# Reshaping a minibinder against peptidylprolyl isomerase

Our target is a eukaryotic peptidylprolyl isomerase: MPPKPKTILDKVLVAIEDLKSPTGSSRQALAKYLKEHFEHDNPSALKRALDKAVSDGRLEQRGQSYLVPGVTYDAPEEERVEIEVLSEGFEESGRCEKGDQVCVTYVGRLKATGEVFERSRGPFRFTLGYGEVIKGWEEGVLGMKVDETRRLTIPPKLAYGKRGSPPEIPEDATLVFEMTMLRFEPVV

Our starting binder is: SEEEEVEEKIRQYLNVSEGIHRKLESYGYDDAFQFIKNNVTAEEILAVESMSEFFKLVMRKAEEAQ

This is the structural model for those sequences.
């Protein structure tokens, strides 16, 4: 069994690891965790420990949140896109970024049945990062190179949720897209 | 037929964009396909060449319908 944390900072480190927030843990989240799991209810002492840990380089502060330097966490599985690179694409193209106009082809399937619910009819154009497409596309297309093909497995929270998109996409549907980047360029 | 082509195009855009559904709901339209079919002409739909154009077209029609 790991030893119980003794210092406020040790308790904070346990909290950060247990909370696994991809964007960092807020002071409020840390305070709640310490109160609930370590019976610590001293906001002033917590703030001082956090300030010292940042000053010492043991934590990094980003906005209202705290992170351990060099440690990252993935979003929960139901809130992230699973990305599999099927073909690497053209290295010299660079990678598309938010704000680029992108042009792709795709085939979309329901994971539950394997049935195709939609496919491109030639090049499909959208602007990345503007909310024009489902959130799973926004996350899954970011960073694609020209001629790269990805398989994106998109949970319902990043697609159509409980509502679906009748008649083709039922409620709570996980979607699988195989998508190829044809080209991208900055919006002028 | 032209009608089938238009309907397929509308559904293609709706089947890769959740945001259009949410925005139309905020204007009181629960059925995005029906709203678009009733308020956007076939000529306008067939001329669309990107999701950006489709999104702008639909939102303009929703504002005009208010």
């Amino acid at each position: 069994m790991p030893p119980k944390p003794k210092t406020i900072l040790d308790k904070v480190l346990v909290a950060i690891e247990d909370l696994k927030s991809p964007t960092g843990s807020s002071r409020q989240a840390l305070a709640k965790y310490l109160k609930e799991h370590f019976e610590h209810d001293n906001p002033s002492a917590l703030k001082r420990a956090l300030d010292k840990a940042v000053s010492d380089g043991r934590l990094e502060q980003r906005g209202q949140s705290y992170l351990v330097p060099g440690v990252t966490y993935d979003a929960p599985e139901e809130e992230r896109v699973e990305i599999e690179v099927l073909s690497e694409g053209f290295e010299e193209s660079g990678r598309c970024e938010k704000g680029d106009q992108v042009c792709v082809t795709y085939v979309g399937r329901l994971k539950a049945t394997g049935e195709v619910f939609e496919r491109s009819r030639g090049p499909f154009r959208f602007t990345l990062g503007y909310g024009e497409v489902i959130k799973g596309w926004e996350e899954g297309v970011l960073g694609m190179k020209v001629d790269e093909t990805r398989r994106l497995t998109i949970p319902p929270k990043l697609a159509y949720g409980k509502r679906g998109s009748p008649p083709e996409i039922p409620e709570d549907a996980t979607l699988v897209f195989e998508m190829t980047m044809l080209r991208f360029e900055p919006v002028v | 037929s032209e009608e089938e082509e238009v309907e397929e195009k509308i559904r293609q855009y709706l089947n890769v964009s959740e945001g259009i559904h949410r925005k139309l709901e905020s204007y009181g339209y629960d059925d995005a396909f029906q709203f678009i079919k009733n308020n956007v002409t076939a000529e306008e739909i067939l001329a669309v060449e990107s999701m950006s154009e489709f999104f702008k077209l639909v939102m303009r029609k929703a504002e005009e319908a208010q």

Every structure and binding effect here is computed, and nothing has been measured.

## Asn15His + Ser17Ile + Glu49Gln + Ser52Gln

We begin with four binder residues. Asn15 hydrogen-bonds to the target's Ser165 and Glu168, Ser17 to its Glu132 backbone, and Ser52 to its Thr127 and Glu132. Glu49's backbone bonds to target Arg125.

Predicted affinity is far lower, and no reliable pose emerges. Disrupted hydrogen bonds are a plausible cause, though we cannot single out one change.

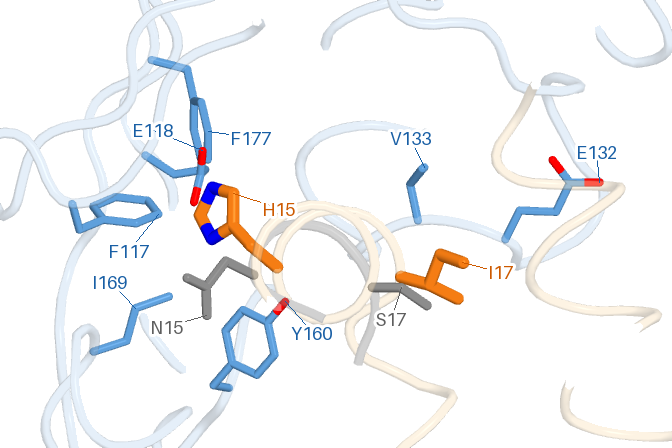
Asn15His + Ser17Ile laid onto the earlier pose, with old side chains gray, new ones orange, and target residues including Phe117, Glu132 and Tyr160 blue. In every panel, a dashed line is a polar contact in that particular model; a bond that most other predictions lack is treated as absent in the text.

## Asn15Ile + His21Tyr + Glu49Lys + Met51Pro

Alongside Asn15 and Glu49, this round changes His21, which grazes target Tyr160, and Met51, which rests against target Phe124 and Phe126 and pairs backbones with Arg125.

The modelled interface deteriorates sharply, leaving the binder's placement uncertain. Proline has no backbone hydrogen to donate, and isoleucine has no polar side chain, so either could contribute.

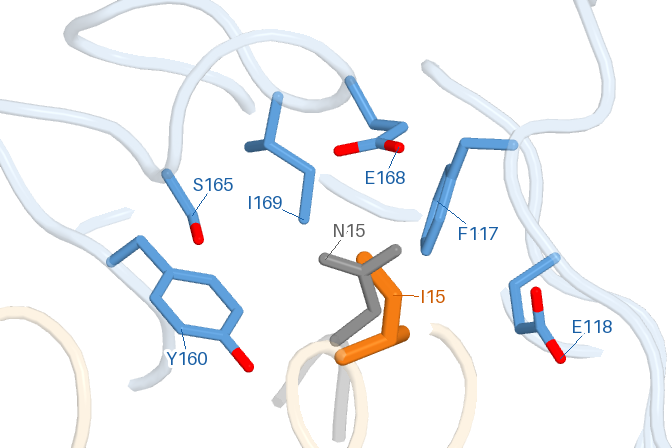
Asn15Ile beside target Phe117, Ser165 and Glu168.

## Glu5Gly + Asn15Lys

Glu5 only brushes the target's Arg121. Asn15, besides hydrogen-bonding, nestles against the target's Phe117, Glu118 and Ile169.

This pair is predicted to bind much more weakly, with no dependable pose. Lysine may be too long for that niche, and glycine may loosen the first helix.

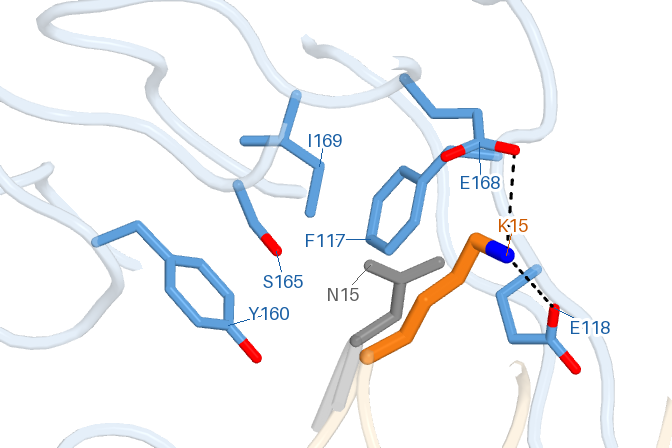
Asn15Lys among target Phe117, Glu118 and Ile169.

## Gln12Gly + Glu49Lys

In the first helix, Gln12 hydrogen-bonds to target Tyr106 and lies against Glu118 and Phe124. Glu49 meets target Arg125 from a loop.

The variant underperforms in silico and cannot be placed confidently. Glycine removes the entire side chain, probably costing both packing and a hydrogen bond.

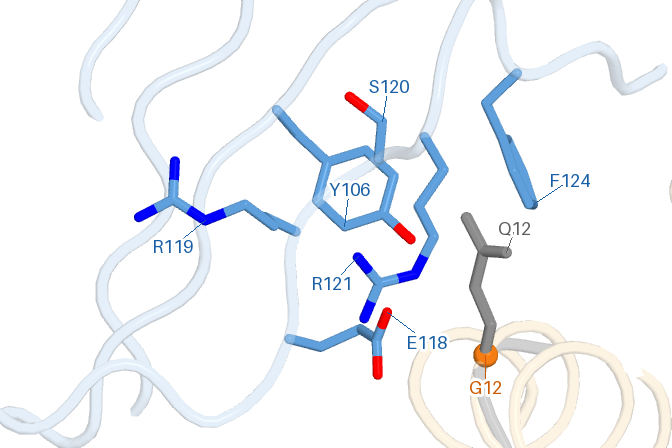
Gln12Gly near target Tyr106, Glu118 and Phe124.

## Glu2Arg + Glu3Asp + Glu8Asp + Glu18Leu

Glu2 and Glu3 have no lasting target contacts. Glu8 forms a salt bridge with target Arg121, and Glu18, in the second helix, leans on target Tyr160.

Predicted affinity is higher, and this becomes the current lead. Leu18 still meets Tyr160, while Asp8 hardly reaches Arg121. The bonds from Gln12 to target Tyr106 and from Asn15 to target Ser165 drop out. Leucine may suit an aromatic neighbor better than glutamate does, but the four changes share the credit.

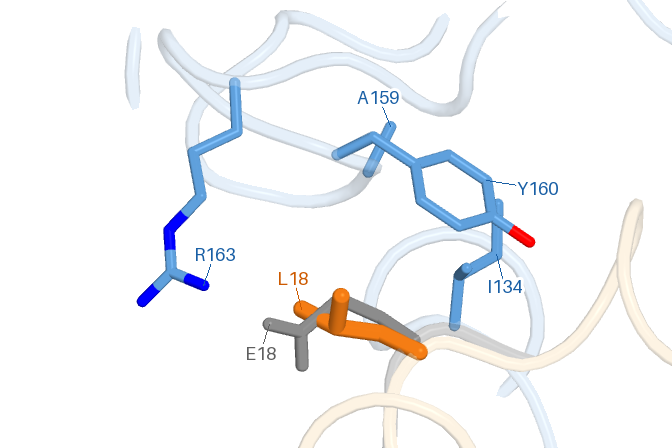
Glu18Leu beside target Ile134, Ala159 and Tyr160.

## Ile20Val + Lys23Leu + Ala32Ser + Glu53Asp

These four residues sit in the binder's helices, none in steady contact with the target.

The combination is computed to be favorable, so we carry it forward. The replacements make no steady contact either, although Asn15 regains its bond to target Ser165. Direct contacts do not explain this gain.

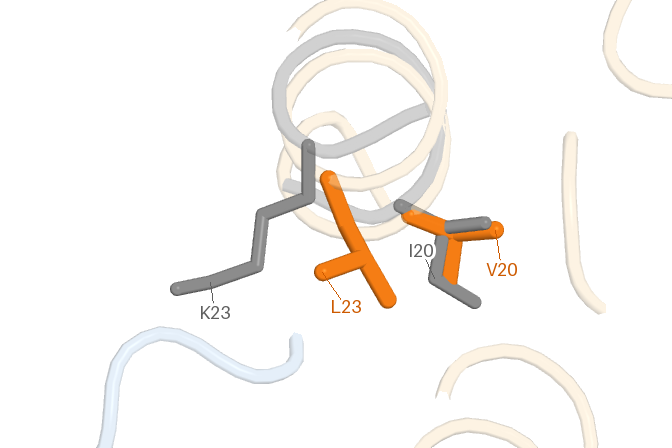
Ile20Val + Lys23Leu, with no target residue near enough to draw.

## Ser17Arg + Glu25Lys

From its loop, Ser17 bonds to target Glu132 and Tyr160. Glu25, in the second helix, forms a salt bridge with target Arg163.

Against the current lead, predicted affinity is much lower, and the pose is unresolved. Arginine may crowd the loop, while lysine would set one positive charge against another.

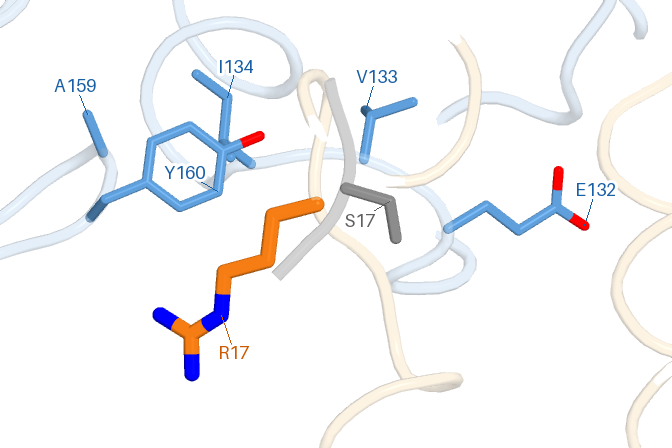
Ser17Arg near target Glu132, Ile134 and Tyr160.

## Tyr13Phe + Arg22Gln

Tyr13, in the first helix, lies against the target's Phe124. Arg22 has no regular partner on the target.

The modelled interface improves, and both changes join the current lead. Phe13 keeps the Phe124 contact, Leu14's backbone gains a bond to target Ser165, and His21 settles against target Arg163. The hydroxyl seems dispensable beside a nonpolar ring, though either change could drive the gain.

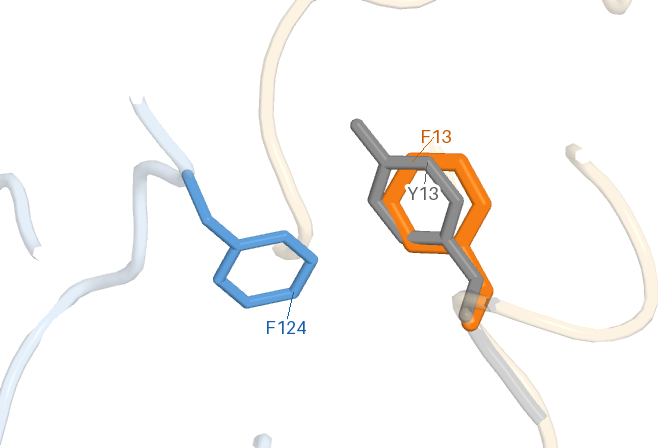
Tyr13Phe against target Phe124.

## Gln12Ser + Phe13Ser + Leu18Val + Ser52Ala

Here four side chains shrink. Gln12 and Phe13 contact target Phe124, Leu18 contacts target Tyr160, and Ser52 bonds to target Thr127 and Glu132.

The design underperforms badly in silico, with no trustworthy pose. The smaller residues probably cover less aromatic surface, and alanine lacks serine's bonding hydroxyl.

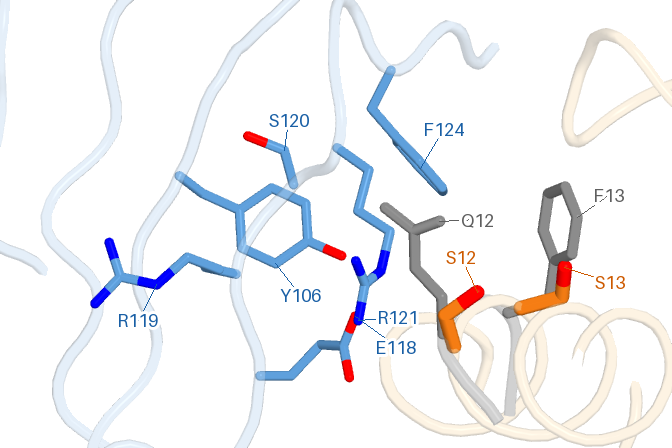
Gln12Ser + Phe13Ser near target Tyr106, Arg121 and Phe124.

## Gln12Phe + Glu49Arg + Ser50Thr + Phe55Leu

In the current lead, Gln12 bonds to target Tyr106 again, and also to Arg121. Glu49 skims target Arg125, Ser50 rests on it, and Phe55 lies against target Glu132.

These changes are computed to be strongly unfavorable, and the new contacts are uncertain. Phenylalanine, like glycine earlier, cannot reproduce glutamine's hydrogen bonds, which may be part of the reason.

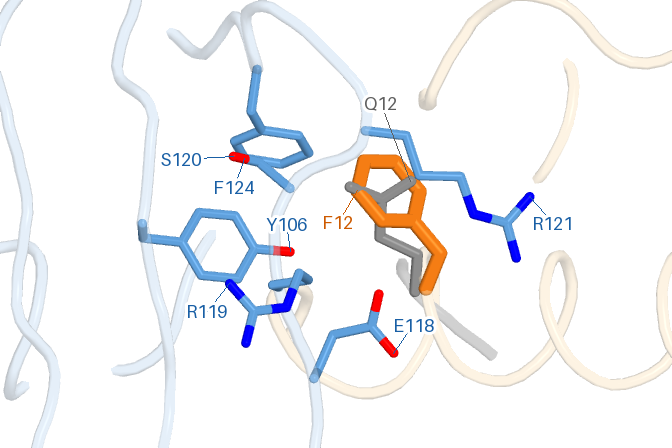
Gln12Phe among target Tyr106, Arg121 and Phe124.

## Arg11His + Leu14Phe + Asn15His + Glu49Ala

Arg11 and Glu49 touch the target only lightly. Leu14's backbone bonds to target Tyr160 and Ser165, and Asn15 occupies its niche.

Predicted affinity is far lower, but we do have a pose to inspect. His15 bonds to target Phe117, Glu118 and Glu168, yet loses Ser165 and Ile169. Phe14 and His21 also lack their bonds to Ser165, and His21 no longer packs against Tyr160. His11 and Ala49 stay peripheral. Perhaps the bulkier residues displace the target's Ser165 loop, outweighing the new bonds.

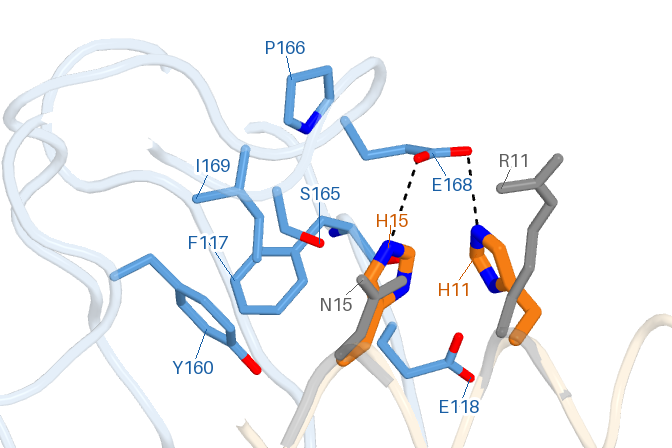
Asn15His + Arg11His beside target Glu118, Ser165 and Glu168.

## Asn15Gly + Val16Ala + Leu18Gln + Asp30Ser

Next to Asn15, Val16 sits among the target's Tyr106, Phe124 and Trp137. Leu18 covers target Tyr160, and Asp30 just reaches target Arg163.

The modelled interface deteriorates severely, with no clear placement. Glycine and alanine would likely leave two neighboring pockets underfilled.

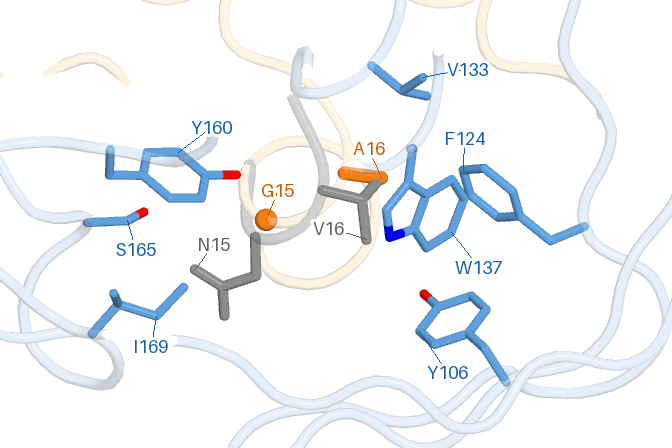
Asn15Gly + Val16Ala laid onto the earlier pose, near target Tyr106, Trp137 and Tyr160.

## Asn15Asp + Leu18Trp + His21Gln + Glu49Trp

Asn15 and Glu49 change alongside Leu18 and His21, which both lean on target Tyr160. His21 also bonds to target Arg163 and Ser165.

This variant is predicted to bind far more weakly, and its pose is unreliable. Aspartate may be repelled by the target's Glu118 and Glu168, and tryptophan may be too large at position 18.

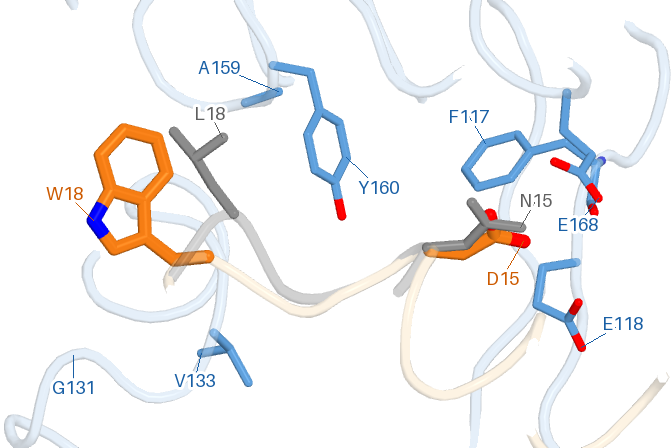
Asn15Asp + Leu18Trp near target Glu118, Tyr160 and Glu168.

## Gln12Ile + Asn15Ile + Ser17Gly + His21Tyr

All four original side chains hydrogen-bond to the target, with partners including Tyr106, Glu168, Glu132 and Ser165, respectively.

The set is computed to be highly unfavorable and yields no convincing pose. Removing so much of the polar network is the likely cause.

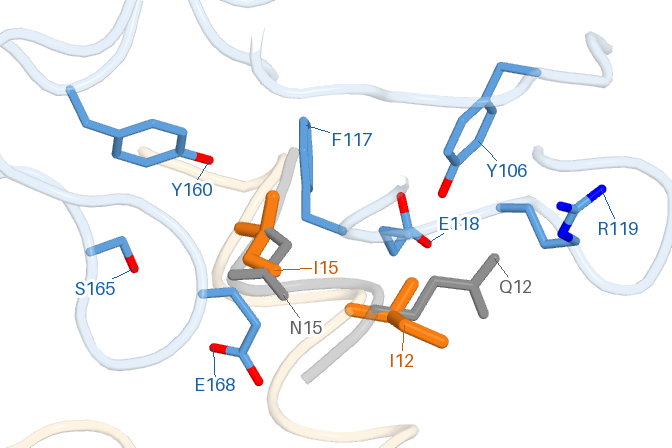
Asn15Ile + Gln12Ile among target Tyr106, Ser165 and Glu168.

## Val16Met + His21Val

Val16 fills the target's aromatic pocket and pairs backbones with its Ile134. His21 spans the target's Tyr160, Arg163 and Ser165.

In silico, this pair underperforms by a wide margin, with no settled pose. Methionine may overfill the pocket, while valine cannot make histidine's hydrogen bonds.

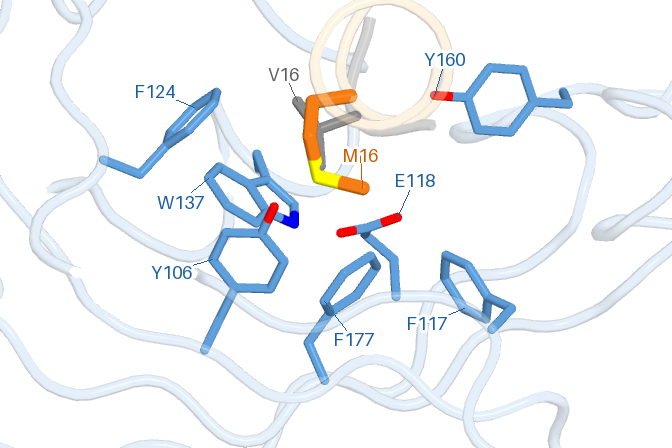
Val16Met among target Tyr106, Phe124 and Trp137.

## What this target wants

The best design carries Glu2Arg + Glu3Asp + Glu8Asp + Tyr13Phe + Glu18Leu + Ile20Val + Arg22Gln + Lys23Leu + Ala32Ser + Glu53Asp, and is predicted to bind far more tightly than the start.

Its sequence is: SRDEEVEDKIRQFLNVSLGVHQLLESYGYDDSFQFIKNNVTAEEILAVESMSDFFKLVMRKAEEAQ

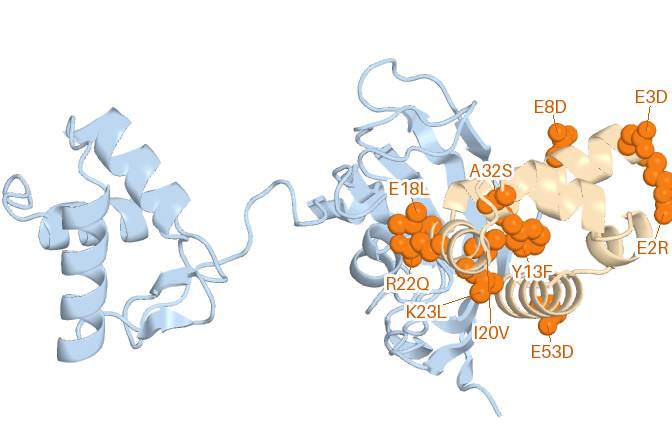
The final complex, with the target pale blue, the binder pale orange, and changed side chains as orange spheres.

The predictions favor keeping the binder's central contacts: hydrogen-bonding Gln12, compact and neutral Asn15, Val16 in the aromatic pocket, and small, polar Ser17. Around them, they favor nonpolar Phe13 and Leu18 against the target's Phe124 and Tyr160, with His21 and acidic Glu25 facing its Arg163. In a second patch, Met51 and Phe55 supply packing and Ser52 supplies a hydroxyl.

They disfavor designs that replace Asn15, resize Val16, strip the hydrogen-bonding side chains, reverse Glu25's charge or put proline at 51. Because every round combines changes, each of these preferences remains an inference.